The site on this target, a DUF7668 domain-containing protein from the unclassified Microgenomates group, posed a problem of mixed chemistry. Flexible, positively charged side chains lay near a tryptophan, a proline and exposed loop backbone, so a binder had to cover nonpolar surface while compensating the polar groups it took out of water.

Target sequence: MLIALDQTVAEKIESAIRSIENELVNENYEKVVALTKDSRLTAKDVETALKNYSGKVTVAPGRVFDILEAIEISNFNPKAWAIDYDLWIDGKRSDLTLSLTVSFVGDETISSINNLHIL

Starting binder, a 122-residue nanobody: QVQLQESGGGLVQPGGSLRLSCSASGSTSSIDTMGWYRQALGKQRELVANIFSDGIIFYIDSVKGRFTISRDNAKNMVYLQMNSLKPEDTAVYFCNAERLSARRGDPDYEYWGQGTQVTVSS

Predicted starting complex, target first:
């Protein structure tokens, strides 16, 4: 669980996720991808996934980060975590999941979108 | 196991008010989201409002400004104050609770009350 990590690592992961979520709420898909590096999806891919799902992304409750799992990726340098973050749509948790890799280079948090899909 | 019990439904004239209450009992420690759904005769159940343990609230557009959801986490209670009631608000109102630690499809993902009838006459 995210809360089981070092406090600084957990806060950075949460902050990275919240930044992406806020741009999804505002439908700023180019900025979503711009917040990431080497993401597997383009802004058009993200837009298409959301339009096909229907409804609007809304802010998830803060307690999701108390139960969110971050899985450390074995033998990855720099150290990285895989995260499946369920988006909230029209005020309710959905099965549309944002799959991310988060790593740290010095003080910089690096996020990469692996997928946005129904899990 | 979680049990939800609604109360406060009834018959009211258009423009009137009702206050619904829902109590949660049992294994409530992992319940984070509580809310209200409604189902009018011949229609599908629809979300009305959700409130999270951290105070974030969602309302559907048709009730914004008229309905207020609130929560007492210490008592595991959720309330729906319904003002300026209209005939289209007539429905069975259901309390709902979700367990954030469960995934969709899991047996303990969410719980439902039995419902309370709200009828706005005329």
């Amino acid at each position: 669980m995210l809360i089981a990590l070092d406090q600084t690592v957990a806060e950075k992961i949460e902050s990275a996720i919240r930044s992406i979520e806020n741009e999804l709420v505002n439908e700023n898909y180019e900025k979503v991808v711009a917040l990431t590096k080497d993401s597997r999806l383009t802004a058009k891919d993200v837009e298409t996934a959301l339009k096909n799902y229907s409804g609007k992304v809304t802010v998830a409750p803060g307690r999701v980060f108390d139960i969110l799992e971050a899985i450390e990726i074995s033998n990855f340098n720099p150290k990285a975590w895989a995260i499946d973050y369920d988006l909230w749509i029209d005020g309710k948790r959905s099965d549309l999941t944002l799959s991310l890799t988060v790593s740290f280079v010095g003080d910089e948090t690096i996020s990469s979108i692996n997928n946005l899909h129904i899990l | 196991q979680v049990q939800l019990q609604e109360s406060g439904g009834g018959l009211v004239q258009p423009g009137g008010s009702l206050r619904l209450s829902c109590s949660a009992s049992g294994s409530t420690s992992s319940i984070d989201t509580m809310g209200w759904y409604r189902q009018a005769l011949g229609k599908q159940r629809e979300l009305v409002a959700n409130i999270f343990s951290d105070g974030i609230i969602f309302y559907i557009d048709s009730v914004k400004g008229r309905f207020t959801i609130s929560r007492d986490n210490a008592k595991n209670m959720v309330y729906l104050q319904m003002n300026s009631l209209k005939p289209e608000d007539t429905a069975v109102y259901f309390c709902n609770a979700e367990r954030l630690s469960a995934r969709r499809g899991d047996p303990d993902y969410e719980y439902w009350g039995q419902g309370t009838q709200v009828t706005v006459s005329s």

Residues are numbered sequentially along each chain, not by an antibody scheme. All structures and effects described here were computed predictions and may not reflect real binding.

Initially, binder Asp32 formed a salt bridge with target Arg63, binder Glu98 and Glu110 with target Lys92, and binder Arg104 with target Asp86. The binder's Phe52 and Leu100 rested against target Trp88, and the backbone of its third binding loop, CDR3, hydrogen-bonded to target Arg93. Each step modified the working design, the best found up to that point.

## Step 1: Glu98Asp

With Glu98Asp, the binder was expected to bind less tightly. Glu98, in CDR3, had formed a salt bridge with target Lys92. Aspartate keeps the charge but is one methylene shorter, so it may have reached the lysine less well, although the variant could not be placed reliably on the target. Glu98 stayed.

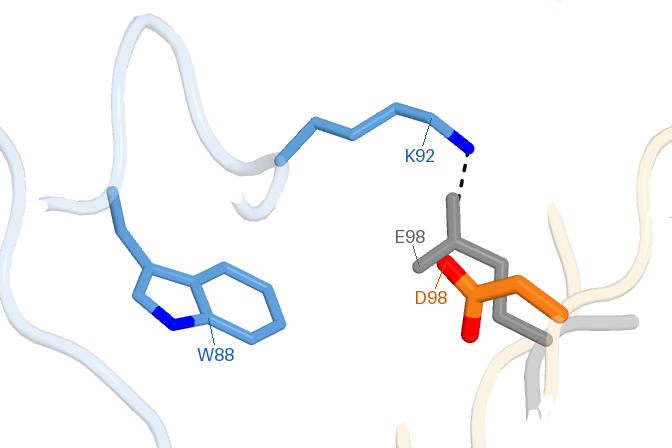
Glu98Asp, with the old side chain in gray, the new one in orange, and target Trp88 and Lys92 in blue. Throughout, dashed lines are the polar contacts of just the one model drawn; a bond that most other predictions lack is treated as absent in the text.

## Step 2: Phe52Tyr

Phe52Tyr left predicted binding steady against the working design. Like phenylalanine at this CDR2 position, tyrosine lay against target Pro61 and Trp88, and it added a hydrogen bond to the backbone of target Gly91. That bond may only have repaid the cost of taking a hydroxyl out of water. The mutation was not kept.

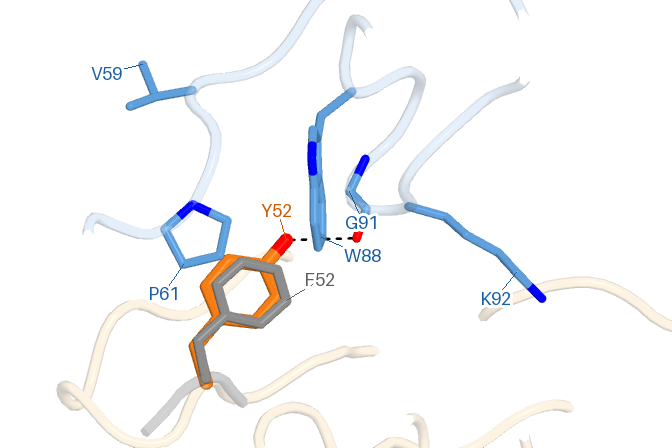
Phe52Tyr beside target Pro61, Trp88 and Gly91.

## Step 3: Asn50Arg

The binder received Asn50Arg in CDR2, and the predicted outcome was essentially no change. Arginine preserved the hydrogen bond to the backbone of target Gly91 but brought a positive charge near target Lys92. Elsewhere, new contacts included a salt bridge from binder Asp108 to target Arg93, while the CDR3 backbone lost its bonds to that arginine. Gains and losses plausibly cancelled, and the working design stood.

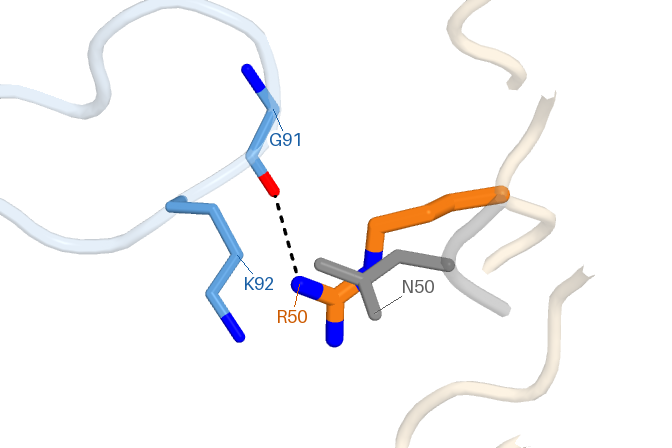
Asn50Arg near target Gly91 and Lys92.

## Step 4: Phe52Val and Phe58Arg

With Phe52Val and Phe58Arg together, weaker binding was expected. In CDR2, Phe52 had covered target Pro61 and Trp88, and Phe58 had lain against target Asp90 and Gly91. Removing both rings may have cost packing, but no dependable model of the complex emerged, and this step could not separate the mutations. Both were discarded.

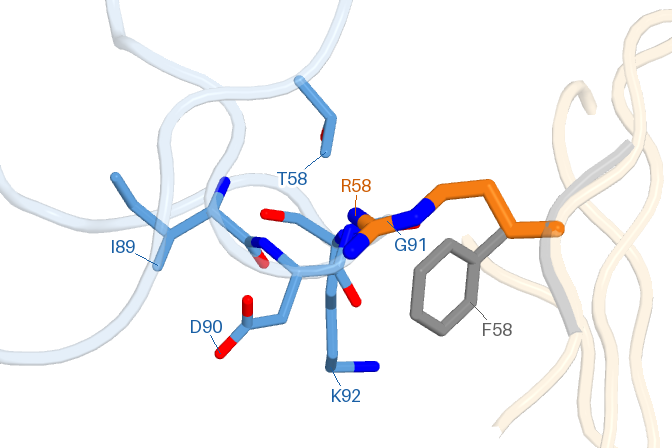
Phe58Arg, overlaid on the earlier design's pose, near target Thr58, Asp90 and Gly91.

## Step 5: Thr33Tyr

After Thr33Tyr, modelled binding remained about level. The threonine, in CDR1, had only grazed target Trp88, whereas tyrosine packed against it. Aromatic rings generally suit a tryptophan surface, so the contacts did not explain the lack of benefit. Thr33 was retained.

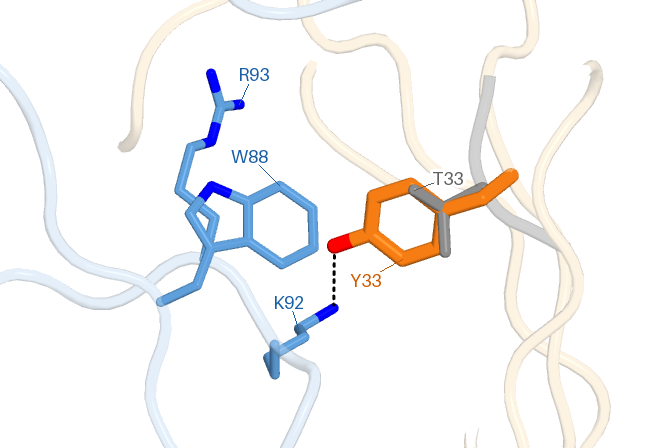
Thr33Tyr beside target Trp88, Lys92 and Arg93.

## Step 6: Leu100Asn

The next mutation was Leu100Asn, and the result was a decline in predicted binding. Leu100, in CDR3, had packed against target Arg63 and Trp88 while its backbone bonded to target Arg93. The variant's placement was uncertain, but a small polar amide probably matched the tryptophan ring and the arginine's hydrocarbon stem poorly. Leucine stayed.

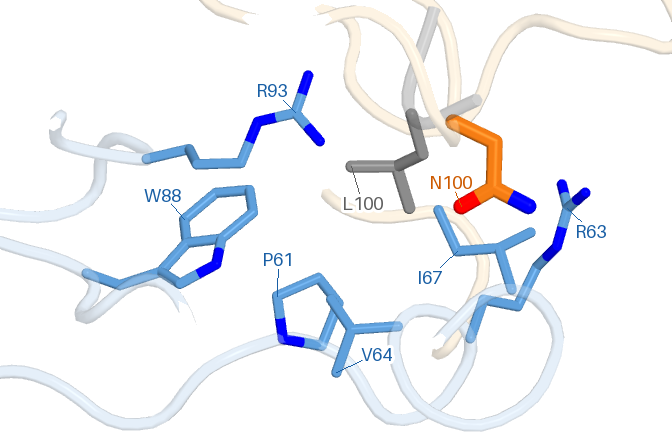
Leu100Asn, overlaid on the earlier design's pose, among target Arg63, Trp88 and Arg93.

## Step 7: Asp54Ile

With Asp54Ile, the binder was predicted to hold the target less tightly. Asp54, in CDR2, had hydrogen-bonded to the backbone of target Gly62. An isoleucine side chain cannot make that bond, a plausible cause, though there was no trustworthy structure to confirm it. The mutation was dropped.

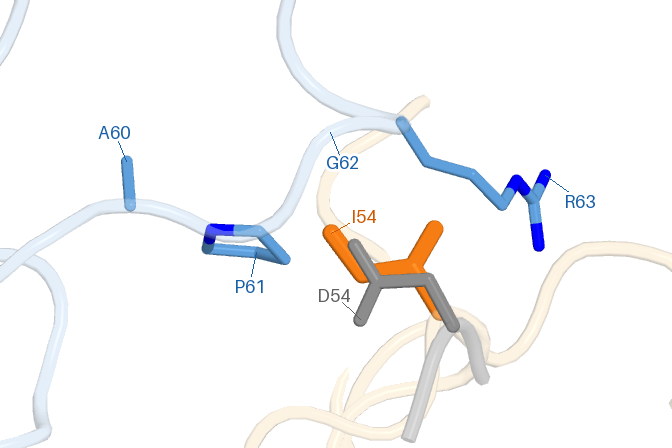
Asp54Ile, overlaid on the earlier design's pose, near target Pro61, Gly62 and Arg63.

## Step 8: Leu100Glu

Under Leu100Glu, computed binding deteriorated relative to the working design. Glutamate could in principle pair with target Arg63, but it also put a charge where leucine had covered target Trp88. Its contacts could not be assigned with confidence. As with asparagine, lost nonpolar packing seemed the likely cause, and Leu100 remained.

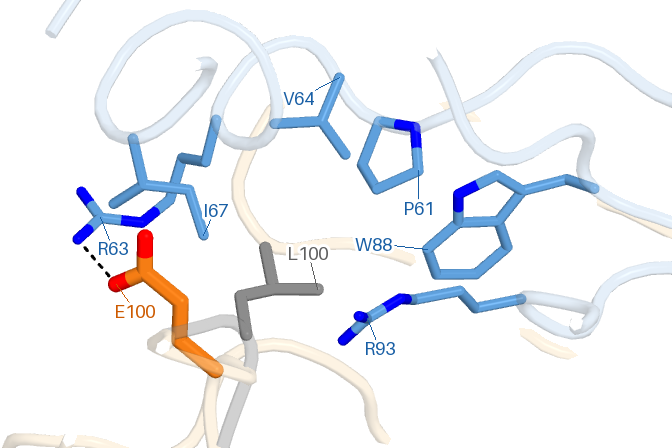
Leu100Glu among target Arg63, Val64 and Trp88.

## Step 9: Phe52Tyr and Leu100Val

Phe52Tyr and Leu100Val were introduced together, and predicted binding declined. The bound arrangement was unresolved, but Phe52Tyr alone had been neutral, which pointed to Leu100Val or to the combination. Valine is nonpolar yet shorter than leucine, suggesting that spanning target Arg63 and Trp88 required reach as well. Neither mutation was kept.

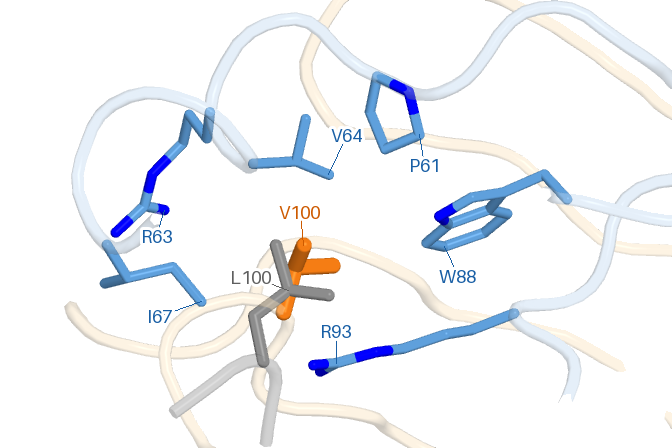
Leu100Val among target Pro61, Arg63 and Trp88.

## Step 10: Phe52Leu

With Phe52Leu, the binder was expected to bind about as tightly as before. Leucine might have replaced some of the ring's nonpolar contact with target Pro61 and Trp88, but the modelled complex was too uncertain to tell. The working design was unchanged.

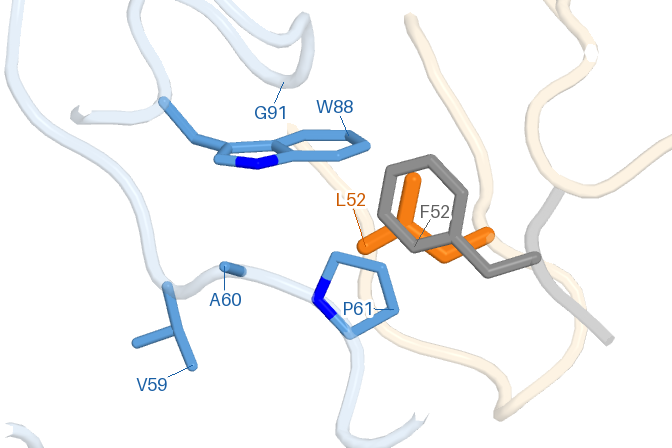
Phe52Leu near target Val59, Pro61 and Trp88.

## Step 11: Ile56Trp

Ile56Trp held predicted binding roughly steady. Isoleucine at this CDR2 position had scarcely reached target Pro61, while the larger tryptophan lay against both that proline and target Gly91. The added contact may have been too peripheral to matter, and Ile56 stayed.

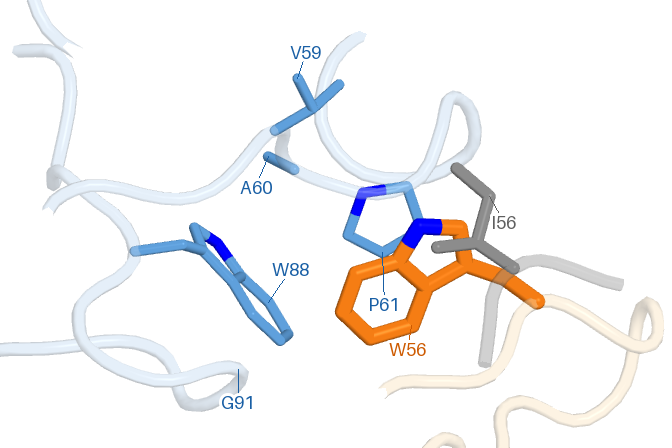
Ile56Trp beside target Pro61 and Gly91.

## Step 12: Phe52Val

Phe52Val was now made alone, with no appreciable change in predicted binding. Valine kept the contact with target Pro61 and gave up that with target Trp88, so the ring appeared dispensable. By inference, the decline in step 4 came from Phe58Arg or from the pairing. Valine was not carried forward.

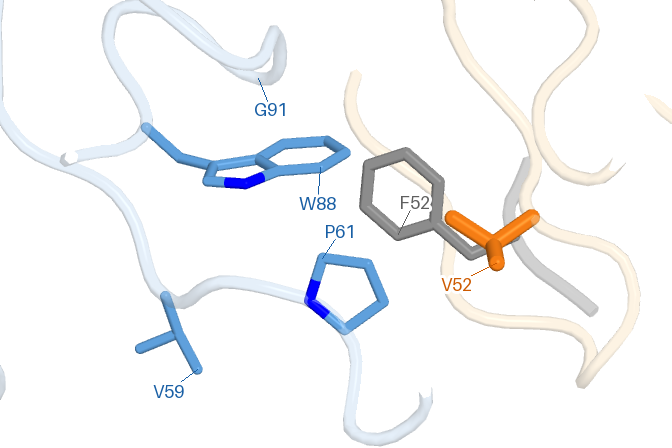
Phe52Val near target Pro61 and Trp88.

## Step 13: Ala102Asp

With Ala102Asp, the binder was expected to bind far more tightly. Alanine, in CDR3, had made a backbone hydrogen bond to target Arg93, whereas aspartate formed a salt bridge with target Arg63.

The loop's other contacts shifted too. Binder Arg99 and Leu100 lost their backbone bonds to target Arg93, which now paired with binder Asp108, and binder Arg104 exchanged a hydrogen bond to the backbone of target Ser94 for one to target Thr97. Better charge pairing with both target arginines probably outweighed the losses. This variant became the working design.

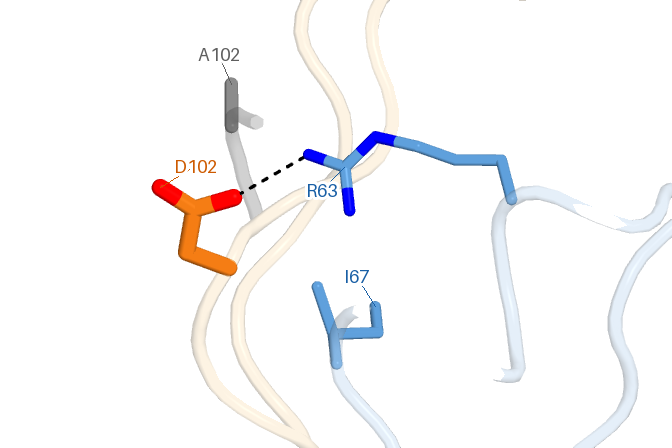
Ala102Asp, with the old binder overlaid on the new pose, near target Arg63 and Ile67.

## Step 14: Phe58Tyr

After Phe58Tyr, predicted binding fell below that of the new working design. Either ring packed against target Thr58, Asp90 and Gly91. Farther away, binder Leu100 gained contact with target Val64 and binder Ser101 a backbone bond to target Arg93, but binder Asp102 lost its salt bridge with target Arg63. That loss may account for the decline, though how a hydroxyl caused it was unclear. Phe58 was retained.

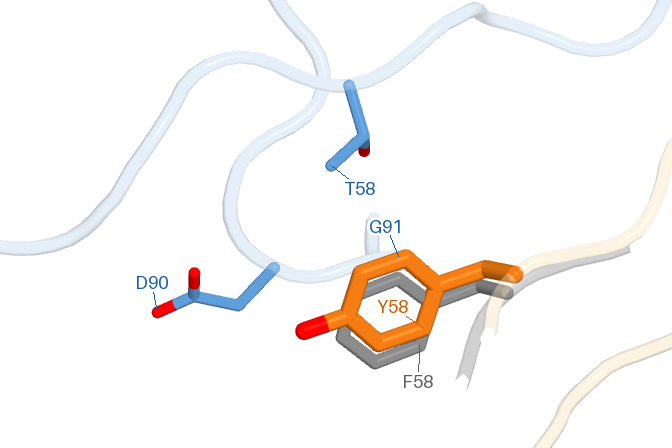
Phe58Tyr beside target Thr58, Asp90 and Gly91.

## Step 15: Asn50Gln

The binder next received Asn50Gln, and the predicted outcome was a large improvement. Glutamine, one methylene longer, kept the hydrogen bond to the backbone of target Gly91 and also packed against that residue. In the binder's framework, Tyr37 gained a bond to the same backbone and contact with target Lys92, while Leu47 met target Thr58.

Some packing was lost, between binder Phe52 and target Trp88, binder Asp54 and target Pro61, and binder Phe58 and target Asp90. The longer neutral amide seemingly let the binder settle differently on the glycine's loop, without the like charge that arginine had brought. The mutation was carried forward.

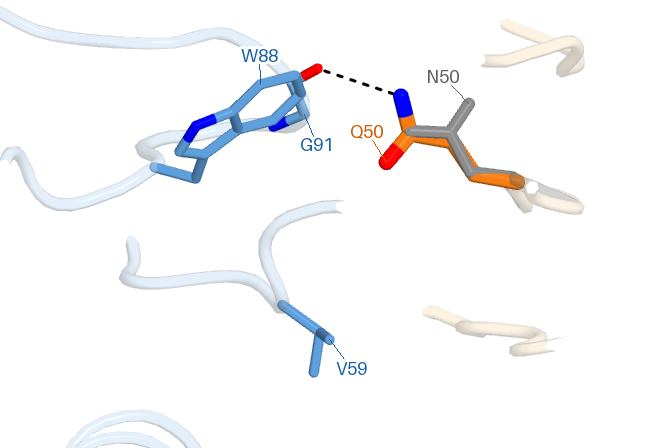
Asn50Gln, with the old binder overlaid on the new pose, near target Val59, Trp88 and Gly91.

## Step 16: Ile56Leu

With Ile56Leu, binding was expected to be about as tight. Isoleucine now only brushed target Arg18 and Val59, and leucine made fuller contact with the valine. As with tryptophan, extra packing from this position seemed to count for little, and Ile56 remained.

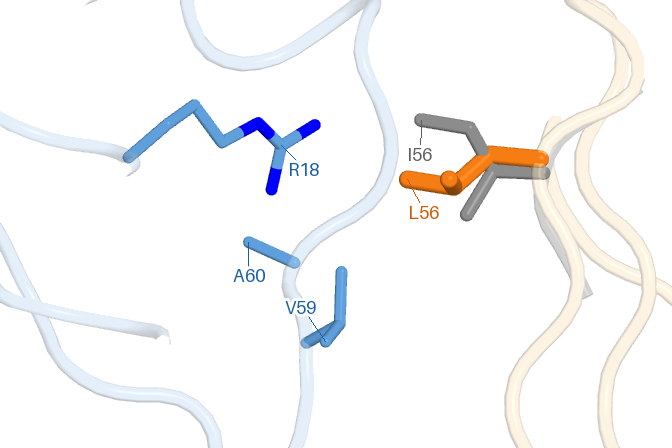
Ile56Leu near target Arg18, Val59 and Ala60.

## Step 17: Phe52Ile and Asp102Asn

Under Phe52Ile and Asp102Asn together, computed binding deteriorated sharply. Binder Phe52 had been resting on target Val59, Ala60 and Pro61, and binder Asp102 had paired with target Arg63. The variant had no reliable bound structure. Loss of the aspartate's charge was a reasonable suspect, but isoleucine was never tested alone, and the tolerance at position 52 had been seen before its contacts shifted. Both mutations were rejected.

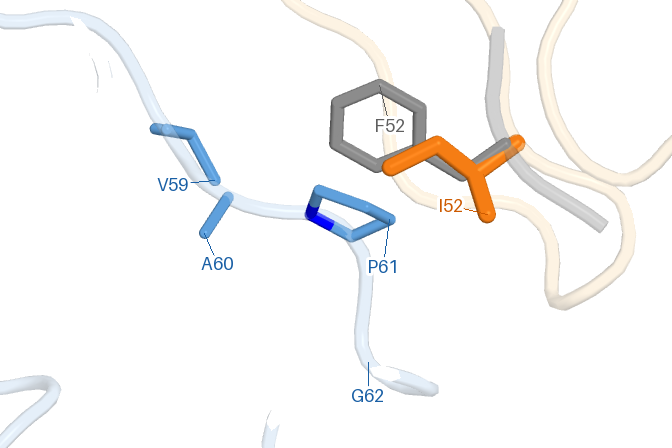
Phe52Ile, overlaid on the earlier design's pose, beside target Val59, Ala60 and Pro61.

## Step 18: Phe52His and Glu110Asp

Two mutations were made, Phe52His and Glu110Asp, and predicted binding improved. Histidine preserved the packing against target Ala60 and Pro61, and hydrogen-bonded to the backbone of target Val59, a residue that phenylalanine had simply rested on. In CDR3, the shorter Asp110 kept the salt bridge with target Lys92 but no longer packed against it. A ring with polar nitrogens plausibly suited the exposed backbone, yet neither mutation could be credited separately. Both were kept.

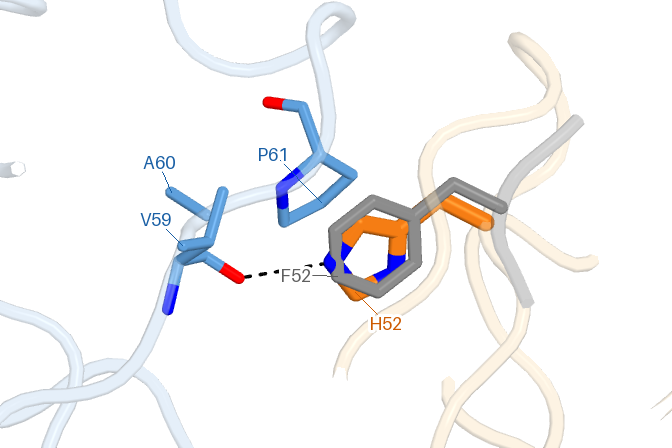
Phe52His beside target Val59, Ala60 and Pro61.

## What the target favored

The best design combined Asn50Gln, Phe52His, Ala102Asp and Glu110Asp. It was predicted to bind far better than the starting nanobody, and its interface was modelled with confidence.

Final sequence: QVQLQESGGGLVQPGGSLRLSCSASGSTSSIDTMGWYRQALGKQRELVAQIHSDGIIFYIDSVKGRFTISRDNAKNMVYLQMNSLKPEDTAVYFCNAERLSDRRGDPDYDYWGQGTQVTVSS

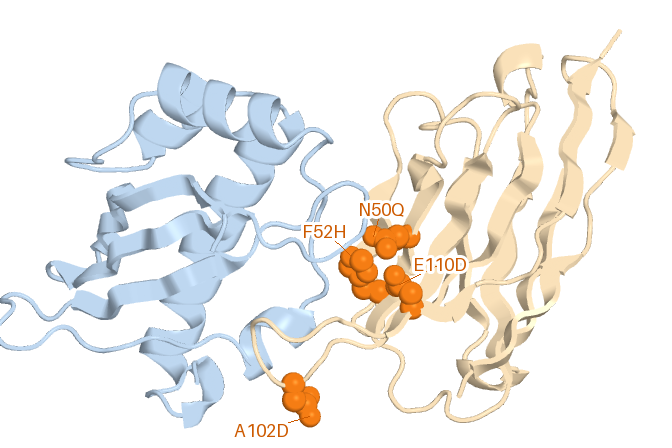
The whole final complex, with the target in pale blue, the binder in pale orange and the side chains that differ from the start as orange spheres.

The predictions favored acidic side chains facing the target's basic ones: binder Asp32 and Asp102 at target Arg63, binder Glu98 and Asp110 at target Lys92, and binder Asp108 at target Arg93. Binder Arg104 supplied the reverse pairing with target Asp86.

They also favored polar partners for exposed target backbone, with the binder's Gln50 and Tyr37 at target Gly91, its Asp54 at target Gly62 and, less certainly, its His52 at target Val59. Nonpolar packing was best served by binder Leu100, against target Arg63 and Trp88, and binder Phe58, against target Val25, Thr58 and Val59.

Within the binder, the predictions argued against shortening Glu98, making position 54 nonpolar, putting a polar or charged residue at 100, or adding a hydroxyl to Phe58. Evidence against valine at 100, arginine at 58 and asparagine at 102 came only from paired mutations. Extra packing at 33 or 56 brought no predicted gain, whereas the largest gains followed from matching a target charge and lengthening a neutral amide that faced target backbone.